# Tuning a nanobody against a Dendrobium RBR-type E3 ubiquitin transferase

The target, a Dendrobium RBR-type E3 ubiquitin transferase or possibly one domain of it: MSNLRTVDLHCGICVQDKPISDFIFINGCSHRYCSKCIGTYVSMKIRNNMAKIACPQPGCKDGSLEPELCKPVLARELFDRWSNALIKDKLYCPYKDCSALLITDIWKDKEGCPYCNRFFCFKCKSPWHPELTCEDFKKLGKNEIDMEDLMLMELAKRQGWKRCPFCRFYVEKVSGCLSLKCRCGHVFCYNCGTTMTEDHYCAACGH

The starting nanobody, numbered sequentially along its chain: EVQLVESGGGLVQAGGSLRLSCVASGITFSIIATAWYRQPPGNERDWVATIGRRGTRYADSVKGRFTVSRDNAKNTLYLQMNSLEPEDTATYYCWDWGESIWGQGTLVTVSS

Folding the sequences together gives this model.
Amino acid sequence: MSNLRTVDLHCGICVQDKPISDFIFINGCSHRYCSKCIGTYVSMKIRNNMAKIACPQPGCKDGSLEPELCKPVLARELFDRWSNALIKDKLYCPYKDCSALLITDIWKDKEGCPYCNRFFCFKCKSPWHPELTCEDFKKLGKNEIDMEDLMLMELAKRQGWKRCPFCRFYVEKVSGCLSLKCRCGHVFCYNCGTTMTEDHYCAACGH
Amino acid sequence: EVQLVESGGGLVQAGGSLRLSCVASGITFSIIATAWYRQPPGNERDWVATIGRRGTRYADSVKGRFTVSRDNAKNTLYLQMNSLEPEDTATYYCWDWGESIWGQGTLVTVSS
């Protein structure tokens, strides 16, 4: 037993040989790296708001790191941030095909998910909604689904608003142009709702 | 978005030299370590060389022939390959430990 510290292992990250006692062995796989490199690696992932931190080995799918294993090599603030994200105030990427667990601390209003790279609104935890406040975005979605649609339809009729045939959001006509472009990107005819590919001409209406 | 882009690959005769570059775009290059790997046709990716904060390491098959270096001001990793052999034929990839990303690769073919 006294000879275990005489064996040096190679750390593939810092490119140094160190005693085996300086290594962290990653759970779920056979990979290991020196404590200092794991500390730096994990700290960078936590600062990038990643709650699930994979093994550093390129291509490894089985290994993962966890707060208890890394506790001796993390600043207390980072350890607490990571632990809390895994246990208490969970934040998930709002895109359903991603749903990655994220660290919830200090975020800007508009942030990119570090896993899927899409932007979302941190304030309301929904897909990014450019040019809308969180309140207005919520109201528009609610009004297009709710039984209160009758009141909105009456207002929309008076204001000349039309529903997008793809996403059902109301779109205001702000010019004499017959083509309307919804925030979802769909272009349609103001008069009949038919999808348009050319400005100012609707084949279905002949205008 | 962070990307690694390799370049400098090509066809070279045995005994020749090539210099590969890997440029990081988007965010600053990692301060931890970066590496070169290669994938010979029909085989798995093999480690070639690593440059870390305090040194370099090389696979035994390339020691003395390959030199890895980094220009932090240009966010560029280099691999100088001398005395190339047909066995060095592969797609060469750079890897960054900080961002955990690969480049797209650059093909090196060494003819006999």

All structures and outcomes here were computed, and none was confirmed by experiment.

## Trial 1: S100I

In the nanobody's CDR3, Ser100 formed a hydrogen bond with Lys45, on a target helix. With isoleucine in its place, predicted affinity was lower, and the complex could not be modelled with confidence. Isoleucine has no hydroxyl to offer the lysine, which may explain the loss. The starting design remained the baseline.

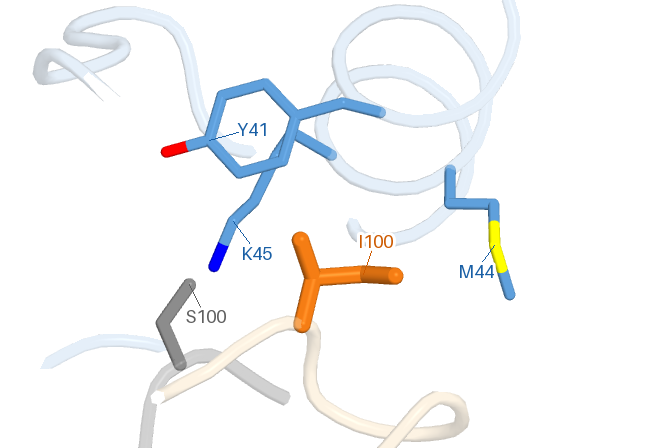
S100I near target Tyr41, Met44 and Lys45, with the old side chain in gray, the new one in orange and target residues in blue. Only one of the repeated predictions is pictured each time, with dashes for its possible hydrogen bonds; the text goes by what most predictions agree on, which may be fewer bonds.

## Trial 2: W97Y

Trp97, also in CDR3, lay against the target's Ile13, Tyr33, Pro56 and Pro58. Changing it to tyrosine increased predicted affinity sharply, and this became the baseline.

Tyr97 gave up the target's Tyr33 but kept the other partners, while the nanobody's Ile32 gained contact with target Tyr41. Flat aromatic rings sit well against prolines, and the smaller ring may have let the neighboring loop settle more closely.

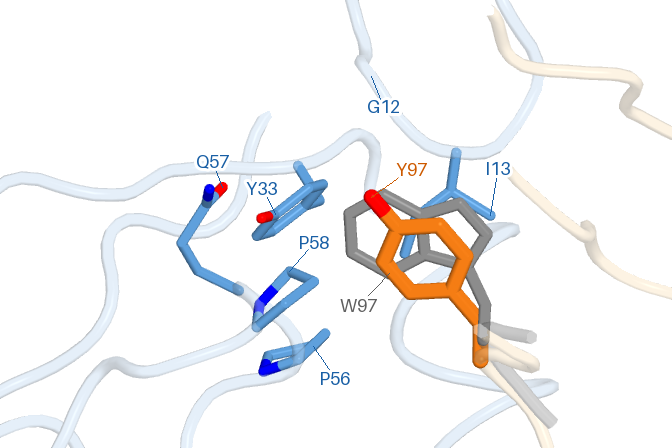
W97Y among target Ile13, Tyr33, Pro56 and Pro58.

## Trial 3: A33P + E99D

Ala33 in CDR1 rested on target Ile13, and Glu99 in CDR3 only grazed target Lys45. The double mutant was expected to be a much weaker binder and was dropped. Its placement on the target was uncertain. Proline could have strained CDR1, but the shorter acid at position 99 may have contributed too.

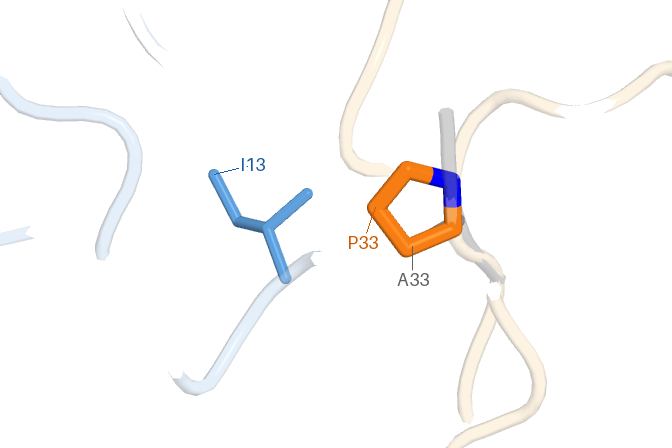
A33P beside target Ile13, with the variant laid onto the earlier design's pose.

## Trial 4: Y97L

This mutation put leucine in place of the nanobody's Tyr97, whose ring met target Ile13, Pro56 and Pro58. Predicted affinity fell steeply, so tyrosine stayed. No reliable binding arrangement emerged. Since tryptophan and tyrosine had both fitted here, the site probably needed a broad, flat ring, and hydrophobicity alone was not enough.

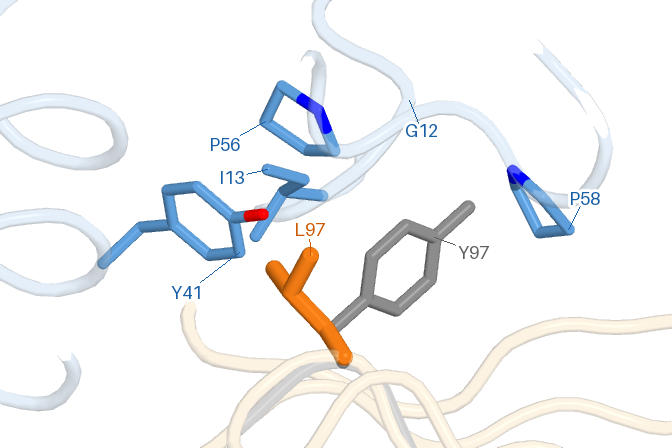
Y97L near target Ile13, Pro56 and Pro58, superimposed on the earlier design's pose.

## Trial 5: A33G + R53S

The nanobody's Ala33 leaned on target Ile13, while Arg53 in CDR2 held its positive charge close to that of target Lys36. With glycine and serine at these positions, predicted affinity was higher, and both were carried into a new baseline.

Gly33 just brushed Ile13, and Ser53 lightly touched target Cys14. The nanobody's Arg54 gained a backbone-to-backbone hydrogen bond with Cys14, and Glu99 gained a backbone hydrogen bond to target Lys45. Relief of charge repulsion and a closer approach are both plausible causes, though neither mutation was tested alone.

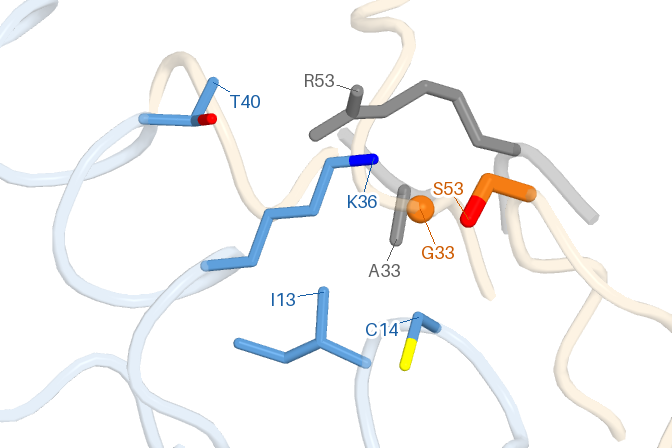
A33G + R53S with target Ile13, Cys14, Lys36 and Thr40.

## Trial 6: G55P

Gly55 in CDR2 made only glancing contact with target Cys14 and Val15. Proline here decreased predicted affinity greatly, leaving the baseline unchanged. The modelled complex was unreliable. Glycine can adopt backbone angles that proline cannot, so the loop may have lost the shape it needed to meet Cys14.

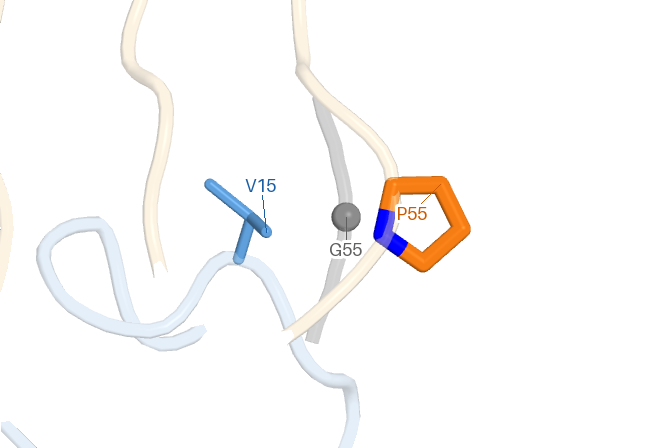
G55P next to target Val15.

## Trial 7: I32Y + T50M

Ile32 in CDR1 nestled against target Ile13, Thr40 and Tyr41, and Thr50 in CDR2 touched target Val15. Predicted affinity was far lower for this pair, which was set aside. The nanobody could not be placed with any certainty. Both replacements are larger than the originals, and either could have crowded an already snug contact.

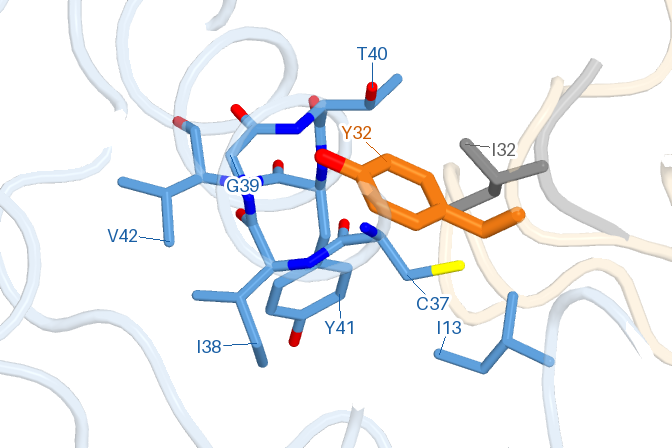
I32Y near target Ile13, Thr40 and Tyr41, overlaid on the earlier design's pose.

## Trial 8: T50L + T56Y

In CDR2, Thr50 sat against target Val15, and Thr56 skimmed the same residue. Substituting leucine and tyrosine gave what was expected to be a far weaker binder, so both threonines stayed.

Leu50 reached target Ile13 as well as Val15, and Tyr56 remained at the margin. Meanwhile, the nanobody's Arg54 lost its backbone bond with target Cys14. The added bulk may have displaced CDR2, trading a well-aligned hydrogen bond for less useful hydrophobic contact.

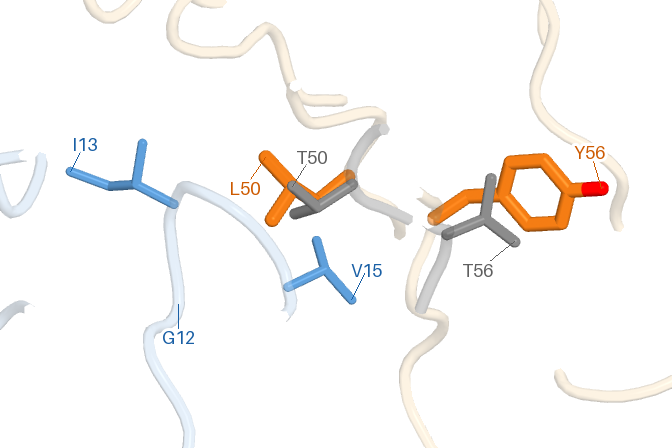
T50L + T56Y facing target Gly12, Ile13 and Val15.

## Trial 9: W95F + G98N

In CDR3, Trp95 lay against target Pro58, and the backbone of Gly98 hydrogen-bonded to target Lys45. The two mutations brought a large decrease in predicted affinity and were not kept.

Phe95 still met Pro58, Asn98 leaned on target Met44, and the nanobody's Ile32 picked up target Cys37. However, the backbone bonds from positions 98 and 99 to Lys45 disappeared. A side chain at 98 may have shifted the loop, although the smaller ring at 95 could share the blame.

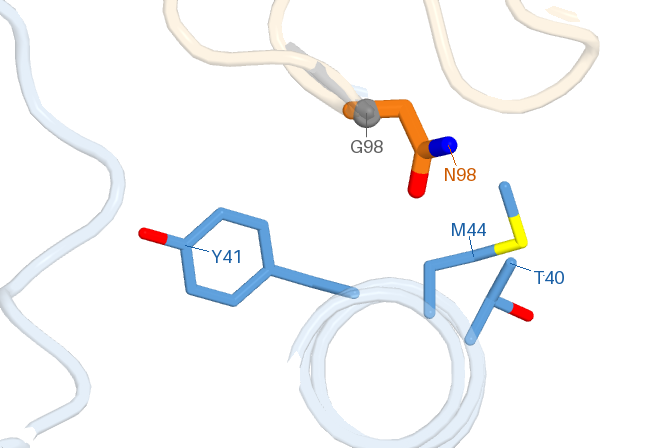
G98N alongside target Thr40, Tyr41 and Met44.

## Trial 10: G33S + G98E

The nanobody's Gly33 hardly reached target Ile13, whereas Gly98 bonded to target Lys45 through its backbone. Giving both a side chain left predicted affinity much lower, and the baseline held. The model offered no trustworthy arrangement. A glutamate near a lysine might look attractive, but space or backbone freedom at one or both glycines probably mattered more.

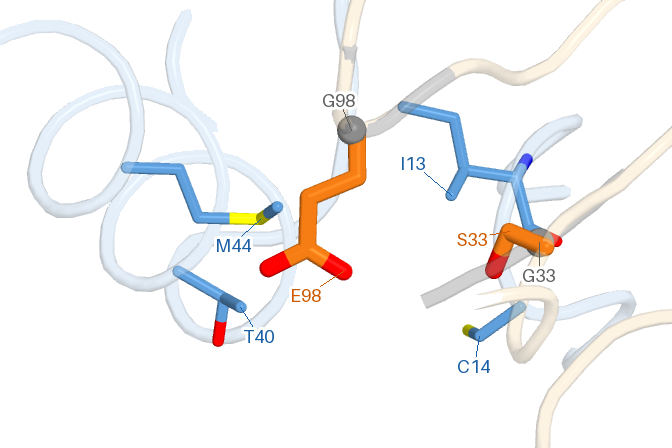
G33S + G98E with target Ile13, Cys14, Thr40 and Met44, placed on the earlier design's pose.

## Trial 11: G52P

Gly52 in CDR2 passed lightly over target Ile13, Cys14 and Val15. The proline variant was expected to be a much weaker binder and went no further.

Pro52 pressed against Cys14 and Val15, but the nanobody's Arg54 lost its backbone bond with Cys14 and its contact with target Gln16. Even the Glu99 bond to target Lys45 vanished. Filling this space seems to have propped the nanobody away from its polar partners.

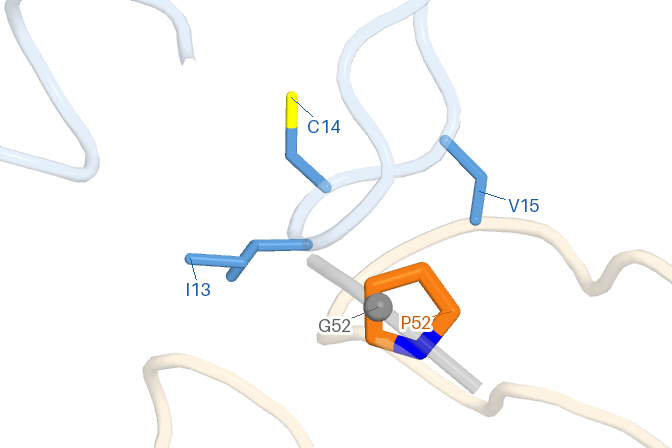
G52P against target Ile13, Cys14 and Val15.

## Trial 12: R57Y + Y97T

Arg57 in CDR2 hydrogen-bonded to target His10 and lay along His10 and Val15, while Tyr97 covered target Ile13, Pro56 and Pro58. Predicted affinity decreased with these mutations, and neither was retained.

Tyr57 kept the packing but lacked the hydrogen bond. Thr97 touched target Ile13 and Tyr41 but neither proline. That fits a preference for a ring at 97, though the change at 57 may also have been costly.

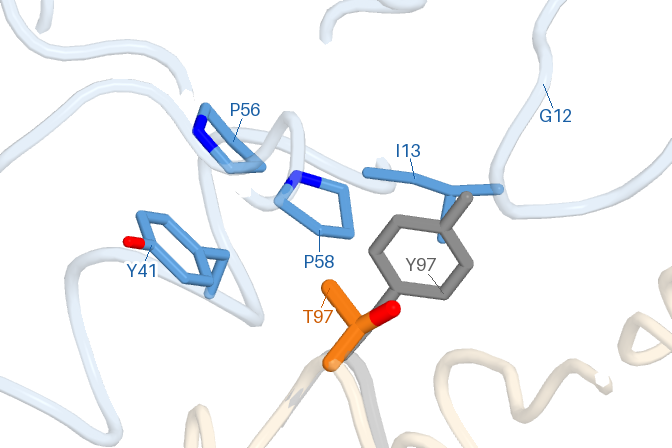
Y97T amid target Ile13, Tyr41, Pro56 and Pro58.

## Trial 13: Y97M + E99D

In CDR3, Tyr97 spanned target Ile13, Pro56 and Pro58, and Glu99 made a backbone bond to target Lys45. With methionine and aspartate, predicted affinity was far lower, so the baseline stood. The binding geometry was left in doubt. A flexible methionine may be a poor stand-in for a rigid ring, but its effect could not be separated from the aspartate's.

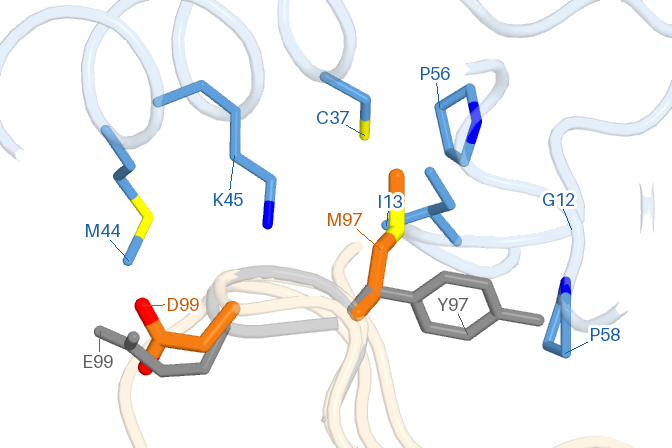
Y97M + E99D near target Ile13, Lys45, Pro56 and Pro58, mapped onto the earlier design's pose.

## Trial 14: S53T + R54G

Ser53 in CDR2 only grazed target Cys14, while Arg54 bonded to the Cys14 backbone and rested on target Gln16. Predicted affinity increased with threonine and glycine, making this the new baseline.

Gly54 preserved the backbone bond. Thr53 added its own to Cys14 and also hydrogen-bonded to Gln16. Glycine's flexibility may have helped the loop align while threonine supplied a well-placed polar group, but the gain belonged to the pair.

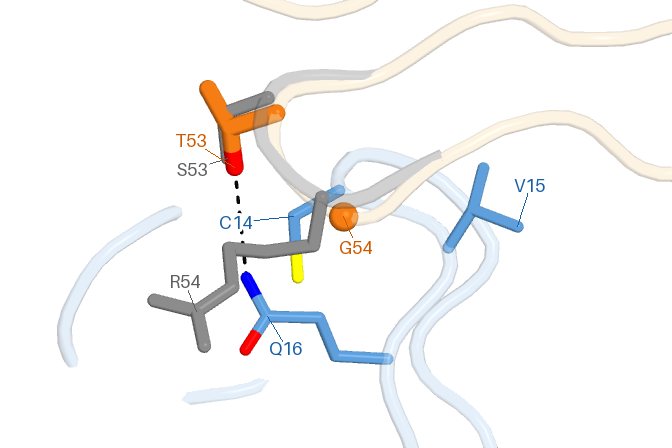
S53T + R54G along target Cys14, Val15 and Gln16.

## Trial 15: Y97D + S100P

The nanobody's Tyr97 contacted target Ile13, Pro56 and Pro58, and Ser100 hydrogen-bonded to target Lys45. Replacing both produced a steep drop in predicted affinity, and the variant was discarded. No dependable complex was modelled. Aspartate would bring charge to a nonpolar patch, and proline would remove the serine hydroxyl, so either could have been harmful.

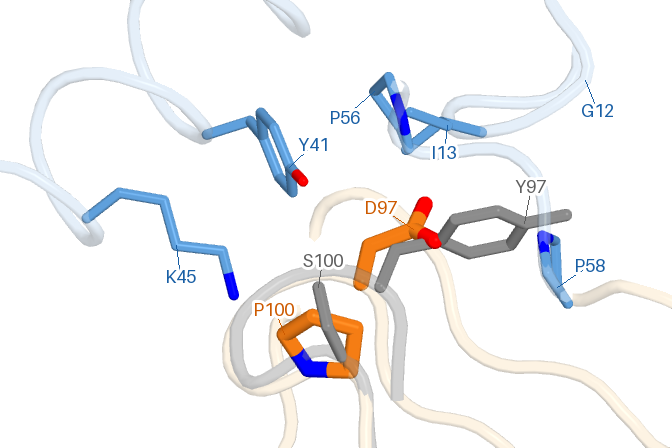
Y97D + S100P with target Ile13, Lys45, Pro56 and Pro58, shown on the earlier design's pose.

## Trial 16: G52V + E99Y

Gly52 in CDR2 skirted target Ile13, Cys14 and Val15, and the Glu99 backbone in CDR3 bonded to target Lys45. This variant was expected to be a far weaker binder and did not replace the baseline.

Val52 met Cys14 and Val15, Tyr99 lay on target Met44 instead of bonding to Lys45, and the nanobody's Arg57 touched Val15. Yet Thr53 and Gly54 lost their hydrogen bonds to the target. The echo of G52P suggests that bulk at 52 disturbed CDR2, though Tyr99 may have added to the loss.

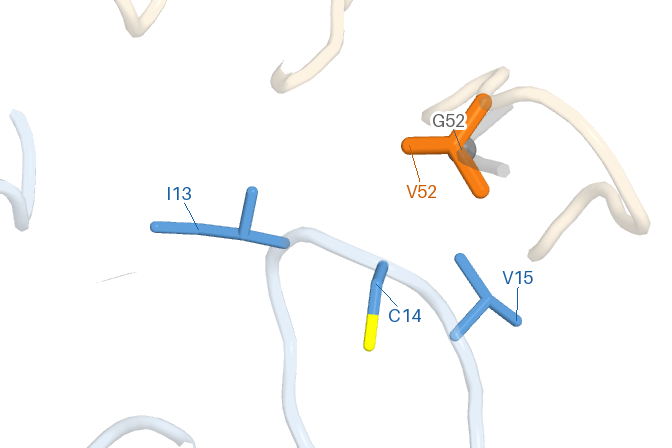
G52V beside target Ile13, Cys14 and Val15.

## Trial 17: G33A + G54S

The nanobody's Gly33 was in faint contact with target Ile13, and Gly54 bonded to the backbone of target Cys14. Predicted affinity was lower with alanine and serine, so the glycines were kept.

Ala33 rested on Ile13, and Ser54 touched and hydrogen-bonded to target Gln16. The nanobody's Ile32 and Arg57 gained target Met44 and Val15, respectively. However, positions 53 and 54 lost their backbone bonds with Cys14, Thr53 lost Gln16, and Glu99 lost its bond to target Lys45. The new side-chain contacts apparently did not make up for these losses.

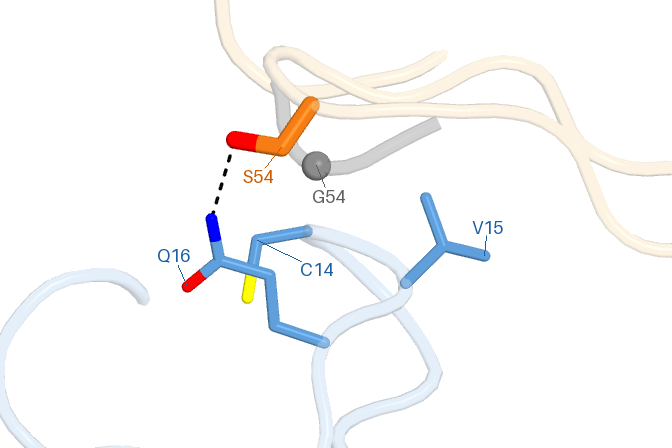
G54S near target Cys14, Val15 and Gln16.

## Trial 18: G33R

Here arginine replaced Gly33 of CDR1, which scarcely touched target Ile13. Predicted affinity decreased markedly, and the baseline was unchanged.

Arg33 reached Ile13, but neighboring Ile32 lost both Ile13 and target Tyr41, and the nanobody's Gly98 lost its bond to target Lys45. The long, charged side chain probably wedged apart surfaces that glycine had allowed to meet.

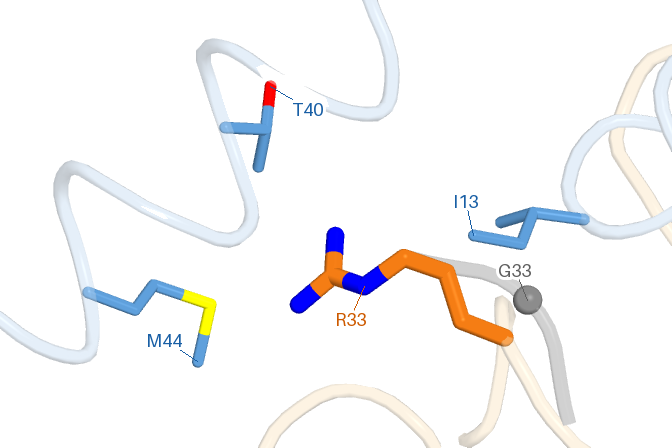
G33R with target Ile13, Thr40 and Met44.

## What this target wants from a binder

The best design came from trial 14 and differed from the start by A33G + R53T + R54G + W97Y. Its interface was confidently modelled, and its predicted affinity was far higher than the starting nanobody's.

Its sequence: EVQLVESGGGLVQAGGSLRLSCVASGITFSIIGTAWYRQPPGNERDWVATIGTGGTRYADSVKGRFTVSRDNAKNTLYLQMNSLEPEDTATYYCWDYGESIWGQGTLVTVSS

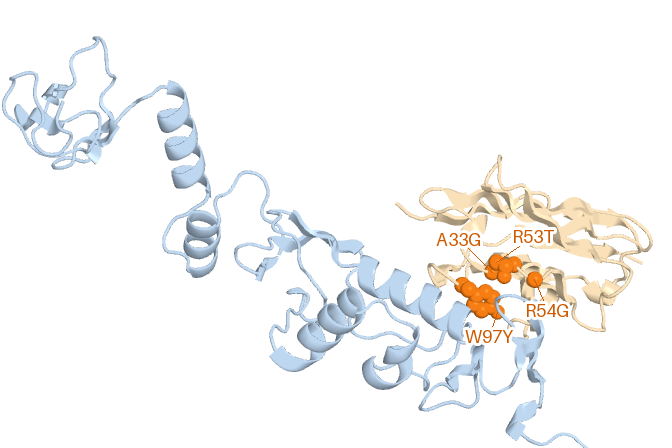
The whole final complex, with the target in pale blue, the nanobody in pale orange and the side chains that differ from the start as orange spheres.

The predictions favored aromatic cover for the target's Ile13, Pro56 and Pro58. Tyrosine served best among the residues tried at nanobody position 97, with Tyr37, Trp95 and Trp102 also gathered around Pro58. In CDR1, the compact, hydrophobic Ile32 bridged target Ile13, Thr40 and Tyr41, and the best designs had glycine next door at 33.

Along target Cys14 to Gln16, the predictions favored a close-lying CDR2. That meant glycines at 52, 54 and 55, a small polar residue at 53, Thr50 against target Val15, and Arg57 against target His10. Target Lys45 was best met by the backbones of the nanobody's Gly98 and Glu99 and by hydrogen bonding from Ser100.

The predictions disfavored nonaromatic residues at nanobody position 97, prolines in CDR2, bulk at 33 or 52, and probably positive charge near target Lys36. Variants that gained side-chain contact at the expense of backbone hydrogen bonds consistently had lower predicted affinity.